Target: eukaryotic superoxide dismutase.

Target sequence: MADGKACVTLIGAEGPMGSVVFTPGESSVKVTGEVTGLTPGKHGFHIHQFGDVSSGCASTGGHYNPAGKTHGAPEDGERHAGDLGNIEANEEGVAKIDIEDSGFKVSEIIGRAVVVHEGEDDLGAGGHELSKSTGNAGGRKCCGIIGLQSA

Starting minibinder: GALLRLVDIMEQEFDIPKAVLRYLRKKARRIDSGEDSSVKALNDLQGEMQDVVDSTKASARKRNAFQIFIINFFRAIRRRRRRRRDDDDDDQQ

Folding the sequences together gives this model.
Amino acid sequence: MADGKACVTLIGAEGPMGSVVFTPGESSVKVTGEVTGLTPGKHGFHIHQFGDVSSGCASTGGHYNPAGKTHGAPEDGERHAGDLGNIEANEEGVAKIDIEDSGFKVSEIIGRAVVVHEGEDDLGAGGHELSKSTGNAGGRKCCGIIGLQSA
Amino acid sequence: GALLRLVDIMEQEFDIPKAVLRYLRKKARRIDSGEDSSVKALNDLQGEMQDVVDSTKASARKRNAFQIFIINFFRAIRRRRRRRRDDDDDDQQ
């Protein structure tokens, strides 16, 4: 079955903060969208295991990692499938998303979650205790369930 | 306390670097003792524990089962905090 588009609305503590669209290509997925209300700078941007927001972003589980690898940058061979790196918010707190990634298919992430973190993902290279697990990206700022896009 | 016991279980079940365990225990101790009682601290520790488990070499089946265990463990902690808060408010009258 050919993949269609998927989308997510990102909800934070004070309400919606943005949206992301996943558009399948021939060998990769185009990830586009916008998030607002972020502190200026880089924010970890990950696909998480469970599309379960019954306890806010805490119930989404850890990074989507079907291959049992450690945390890394999107271009690394050693990375979680859900490791999409950072999005960057400007001085107004707006991060525009325009990423292309070959680590997953759209069909594999339907029903999972997107999480935007409070801090920068060090991409596994930060030398911190958590670099190879979380990227030392801090708490979960907003998240949402990935679903089929109607258009 | 309860969160330190959870870190002990994580150490028993997964191959986690000692520096990561030390980091998690430090945060767990502050929360268990009441030194840090914020909702944010609890949520952050849960997320960090979940991300650490999913970065281990254990099978997906084992990692997923433990994720559910963590989620329910923290739900129970939050339930107890709500009950204690309600009891304290009643006692203030």

Every structure and binding outcome here came from computation rather than experiment.

## Design 1: positions 51 and 67

The binder received lysine in place of Asp51, which had touched target Thr134 and salt-bridged to Arg140, and tyrosine in place of Gln67, which had rested on target Phe50 and Gly61. The pair seemed to diminish predicted affinity greatly relative to the starting design, the initial reference. No reliable pose emerged. Lysine may have repelled Arg140, but the tyrosine could also have contributed.

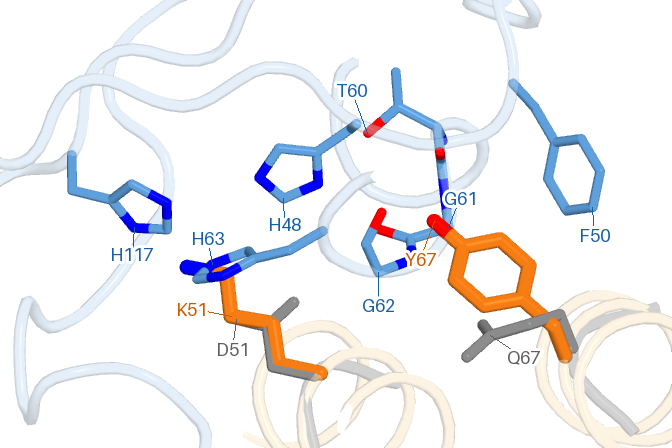
Lysine in place of Asp51 and tyrosine in place of Gln67, overlaid on the reference pose, with old side chains gray, new ones orange and target residues, including Phe50, Gly61 and His63, blue. Each close-up shows one of several predicted models, with close polar atoms joined by dashes; the text follows the consensus of the predictions, so the two can differ.

## Design 2: positions 44 and 48

This design had glutamate in place of Asp44, which lay near the like-charged target Glu118, and phenylalanine in place of Glu48, which touched target Leu130. Owing to these replacements, the modelled complex weakened sharply. Its geometry was too uncertain to show why.

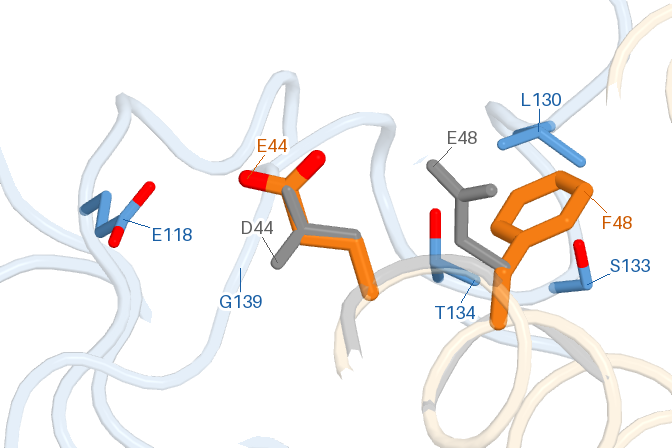
Glutamate in place of Asp44 and phenylalanine in place of Glu48, overlaid on the reference pose near target Glu118 and Leu130.

## Design 3: positions 50 and 71

Tryptophan went in place of Gln50, which had touched target Gly61 and hydrogen-bonded to the Ala58 backbone, and methionine in place of Ile71, which had lain against target Phe50 and Ser59. The predicted consequence was much weaker binding, with no dependable pose. Tryptophan was possibly too bulky, though it was not tested alone.

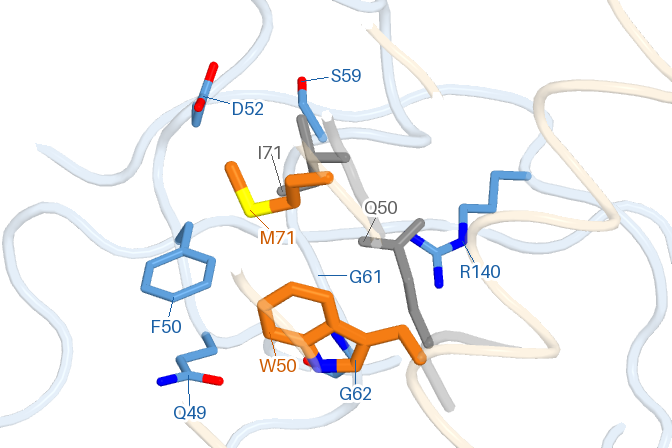
Tryptophan in place of Gln50 and methionine in place of Ile71, with target Phe50, Ser59 and Gly61.

## Design 4: position 23

Glutamate stood in place of Tyr23, whose ring had covered target His128, Glu129 and Leu130. This seemed to diminish computed affinity severely. The binder could not be placed with confidence, perhaps because it lost packing and brought a negative charge beside Glu129.

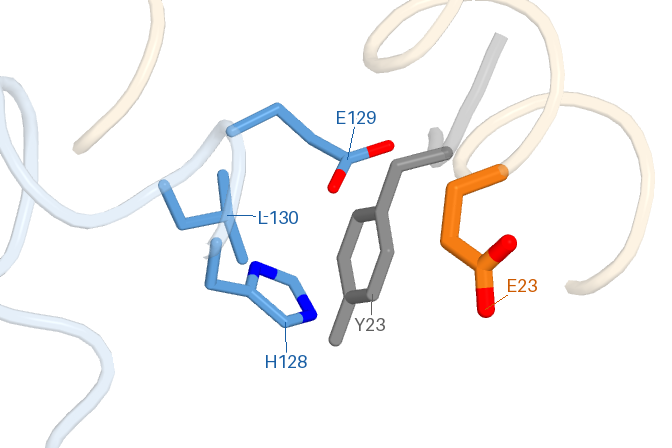
Glutamate in place of Tyr23, with target His128, Glu129 and Leu130.

## Design 5: positions 44 and 48

Glutamate in place of Asp44, near target Glu118, was now paired with arginine in place of Glu48, the neighbour of target Leu130. Owing to the pair, the predicted complex weakened greatly and had no trustworthy pose. Glu44, shared with design 2, may have worsened repulsion from Glu118, but both designs also lost Glu48.

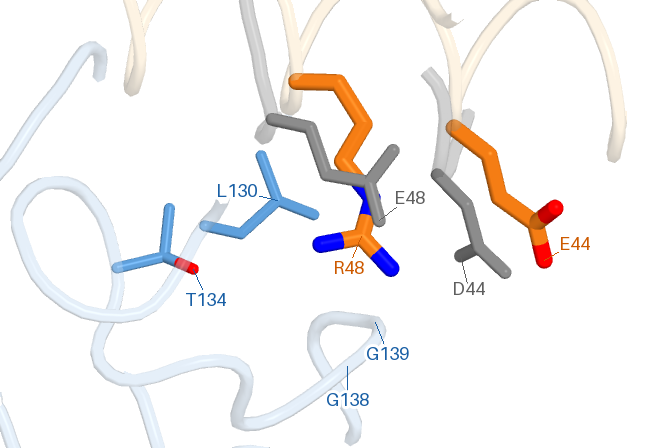
Glutamate in place of Asp44 and arginine in place of Glu48, with target Leu130 and Thr134.

## Design 6: position 46

The binder took tyrosine in place of Gln46, which had packed against target Ala58 and hydrogen-bonded to its backbone. The computed consequence was preserved binding, and the reference stayed. Tyr46 found no lasting partner, while binder Gln50 gained a hydrogen bond to target Arg140, possibly offsetting the loss.

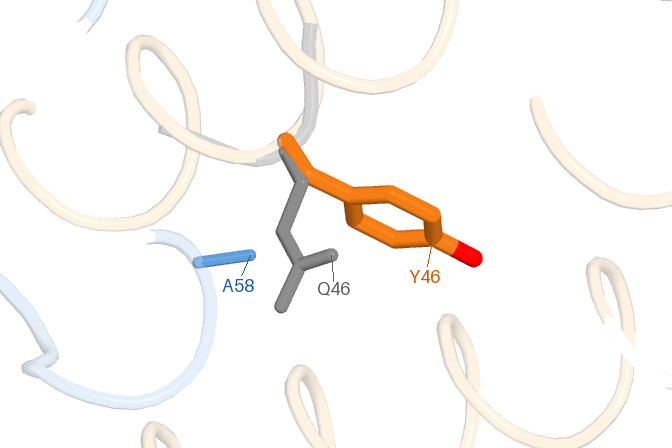
Tyrosine in place of Gln46, with target Ala58.

## Design 7: positions 19 and 51

Glycine went in place of Ala19, which grazed target Glu129, and serine in place of Asp51, the partner of target Thr134 and Arg140. These seemed to leave predicted affinity intact and were not kept. Ser51 lacked the salt bridge but touched target Ser133 and Thr134, suggesting that the charge was dispensable in this setting.

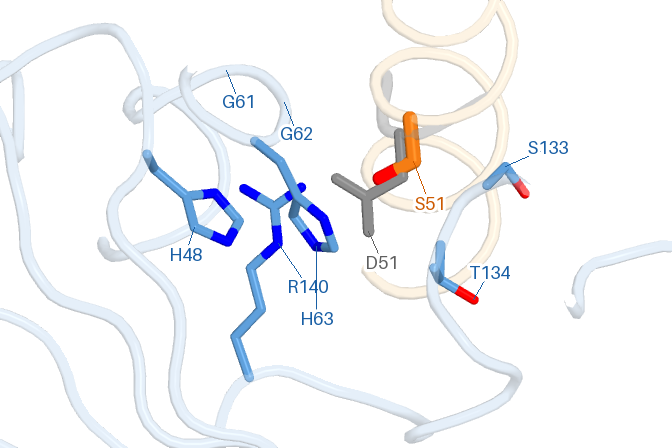
Serine in place of Asp51, with target Ser133, Thr134 and Arg140.

## Design 8: position 20

This design carried isoleucine in place of Val20, which had leaned on target Glu129. Owing to this replacement, the modelled complex weakened. Ile20 touched the same residue, so the contacts did not explain the loss.

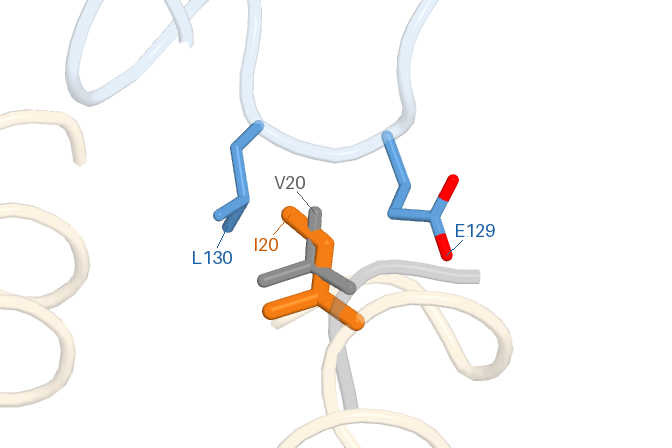
Isoleucine in place of Val20, with target Glu129 and Leu130.

## Design 9: position 50

Arginine was put in place of Gln50, which had contacted target Ala58 and Gly61. The predicted consequence was far weaker binding, without a credible pose. A long, positive side chain probably fitted poorly near the target's backbone and Arg140.

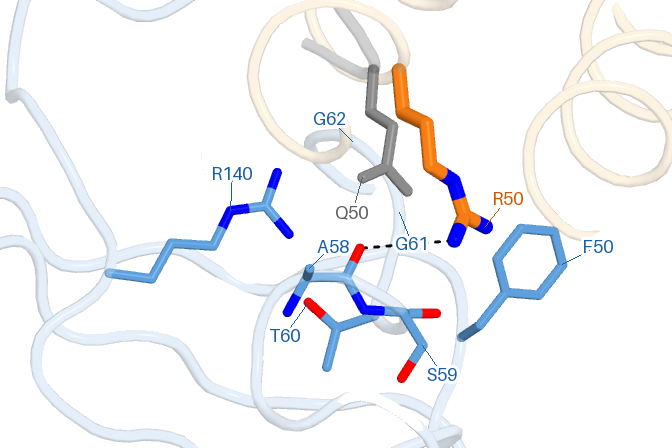
Arginine in place of Gln50, with target Ala58, Gly61 and Arg140.

## Design 10: positions 50 and 92

Alanine went in place of Gln50, again beside target Ala58 and Gly61, and aspartate in place of Gln92, a loop residue without stable target contact. The pair seemed to enhance predicted affinity, and this design became the reference. Ala50 kept the Gly61 contact and binder Asn43 settled against Ala58, although binder positions 50, 54 and 55 each lost a hydrogen bond to the target's backbone. A small residue may have eased the fit, consistent with designs 3 and 9, but alanine's effect was not isolated.

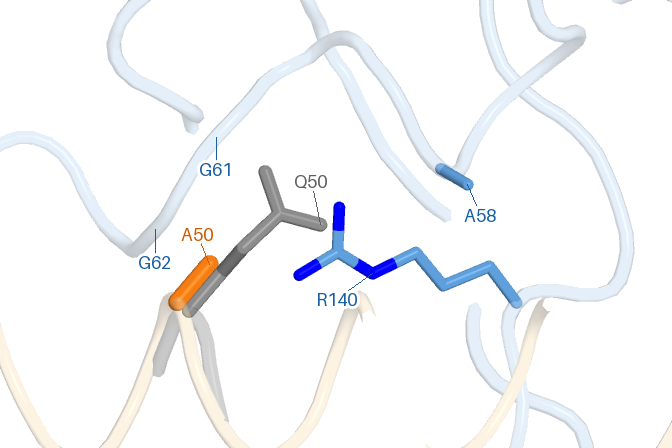
Alanine in place of Gln50, with target Ala58 and Gly61.

## Design 11: positions 23 and 48

The binder received arginine in place of Tyr23, then touching target His128 and Leu130, and aspartate in place of Glu48, also against Leu130. Owing to these replacements, the computed complex weakened. Arg23 held only Leu130, Asp48 merely brushed target Gly138, and binder Ser55 lost its hydrogen bond to target His80. Thinner packing around Leu130 was a plausible cause.

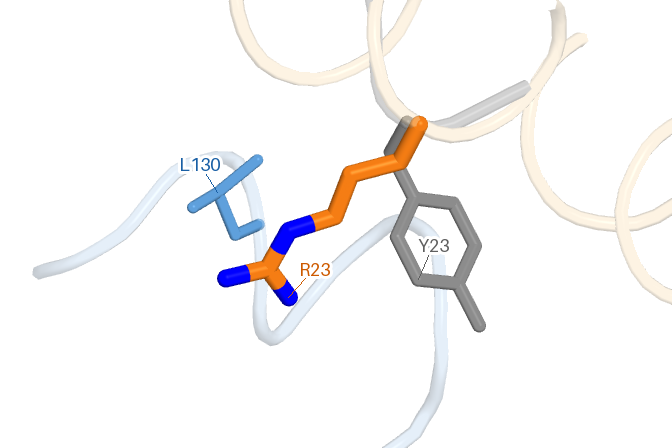
Arginine in place of Tyr23 beside target Leu130, with the old binder overlaid on the new pose.

## Design 12: positions 20 and 51

Aspartate stood in place of Val20, which had touched target Glu129, and asparagine in place of Asp51, the partner of target Thr134 and Arg140. The modelled consequence was greatly weakened binding. Asp20 only skimmed target Glu129 and Leu130, while Asn51 traded the salt bridge for hydrogen bonds to Arg140 and the target's His63 backbone. Since design 7 had tolerated a neutral residue at 51, repulsion between Asp20 and Glu129 was the likelier cause.

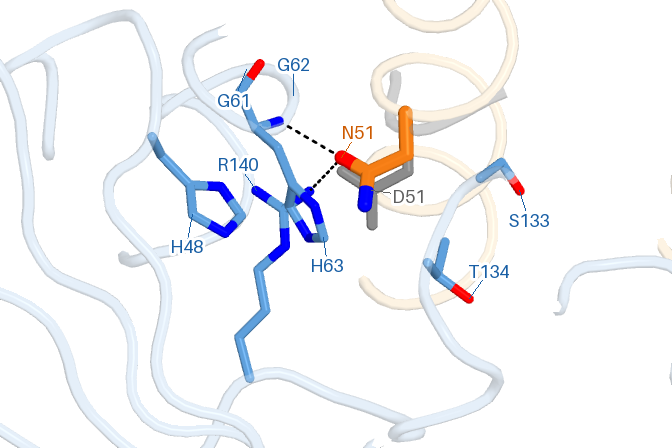
Asparagine in place of Asp51, with target His63, Thr134 and Arg140.

## Design 13: positions 23 and 60

Leucine went in place of Tyr23, which lay on target His128 and Leu130, and in place of Ala60, which had no steady partner. Together they seemed to enhance computed affinity, giving a new reference. Leu23 retained Leu130, and Leu60 lightly touched target Asn65 and Pro66. These modest contacts did not clearly explain the gain.

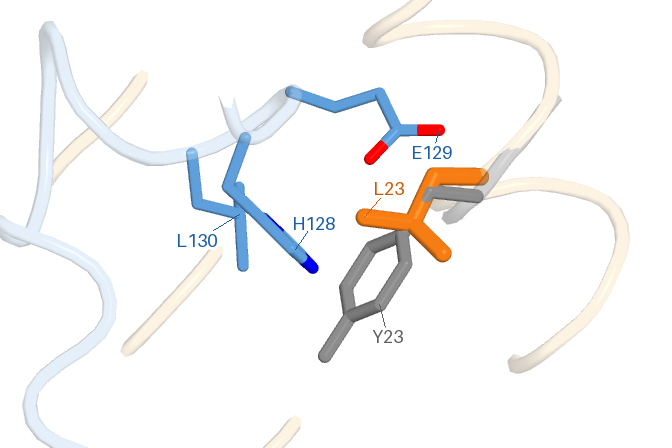
Leucine in place of Tyr23, with target His128, Glu129 and Leu130.

## Design 14: position 64

The binder took valine in place of Asn64, which had hydrogen-bonded to target Gln49. Owing to this replacement, the predicted complex strengthened, and the design became the reference. Val64 and binder Ile68 both packed against target Phe50, and binder Gln67 gained a hydrogen bond to the target's Gly62 backbone. Enclosing the aromatic ring in nonpolar side chains probably outweighed the lost polar contact.

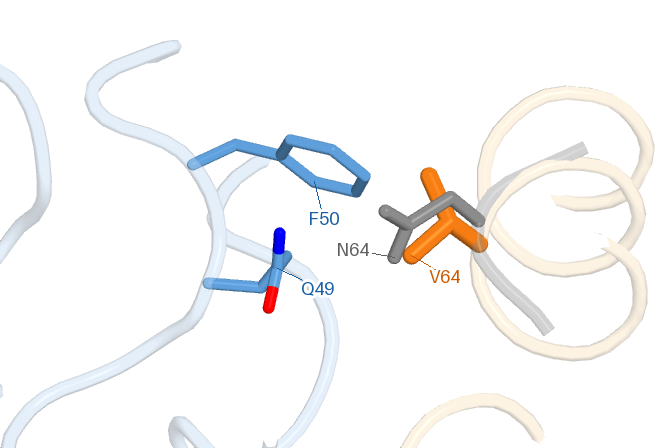
Valine in place of Asn64, with target Gln49 and Phe50.

## Design 15: position 54

Serine was put in place of Asp54, whose backbone hydrogen-bonded to target Asn65. The computed consequence was strengthened binding, and serine joined the reference. Ser54 kept that bond and added one to the target's His63 backbone. Binder Asp51 now packed against target Gly62 and His63, and binder Lys57 salt-bridged to target Glu78. The smaller, uncharged side chain likely let the helix sit closer to this loop.

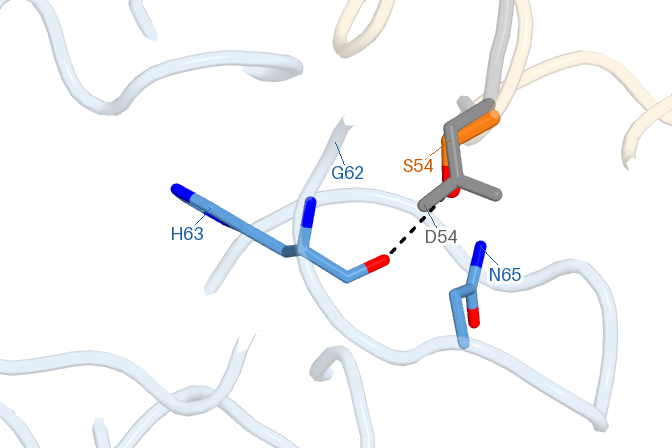
Serine in place of Asp54, with target Gly62, His63 and Asn65.

## Design 16: positions 23 and 60

Tyrosine returned in place of Leu23, by then against target Glu129 and Leu130, and alanine in place of Leu60, by then against target Pro66. The reversal seemed to leave predicted affinity intact, so the reference stayed. Tyr23 added target His128 while Ala60 scarcely reached Pro66, and the two effects may have cancelled.

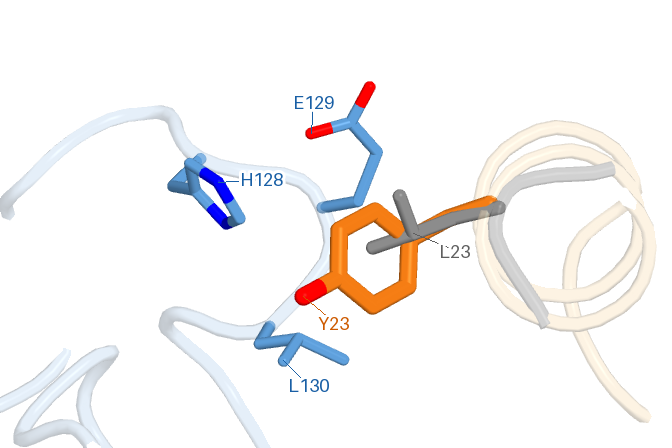
Tyrosine in place of Leu23, with target His128, Glu129 and Leu130.

## What the predictions favored

Design 15 was the best overall, with far stronger predicted binding than the start. It carried Leu23, Ala50, Ser54, Leu60, Val64 and Asp92.

Final sequence: GALLRLVDIMEQEFDIPKAVLRLLRKKARRIDSGEDSSVKALNDLQGEMADVVSSTKASLRKRVAFQIFIINFFRAIRRRRRRRRDDDDDDDQ

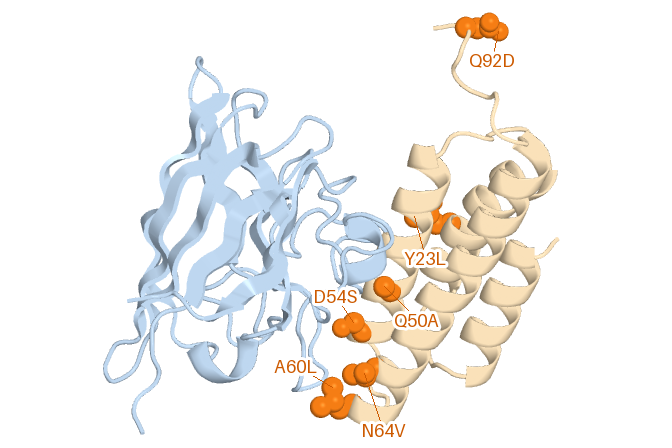
The final complex, with the target pale blue, the binder pale orange and side chains changed from the start as orange spheres.

The predictions favored small binder residues facing the target loop from Gly61 to Asn65: alanine at 50 and a hydrogen-bonding serine at 54. Around target Phe50, they favored a nonpolar cluster of binder Val64, Ile68 and Ile71. Near target Glu129 and Leu130, they favored valine at 20 and uncharged packing at 23, either leucine (with Leu60) or tyrosine (with Ala60). Binder Asp51 paired with target Arg140, although serine was tolerated there. Binder Lys40, Lys57 and Arg75 supplied further salt bridges but were never varied.

The predictions disfavored bulky or positive residues at 50, charged residues at 23, and isoleucine at 20. Designs with aspartate at 20, with Lys51 plus Tyr67, or with replacements at both 44 and 48 also fared badly, though in those pairs the blame could not be assigned to one position.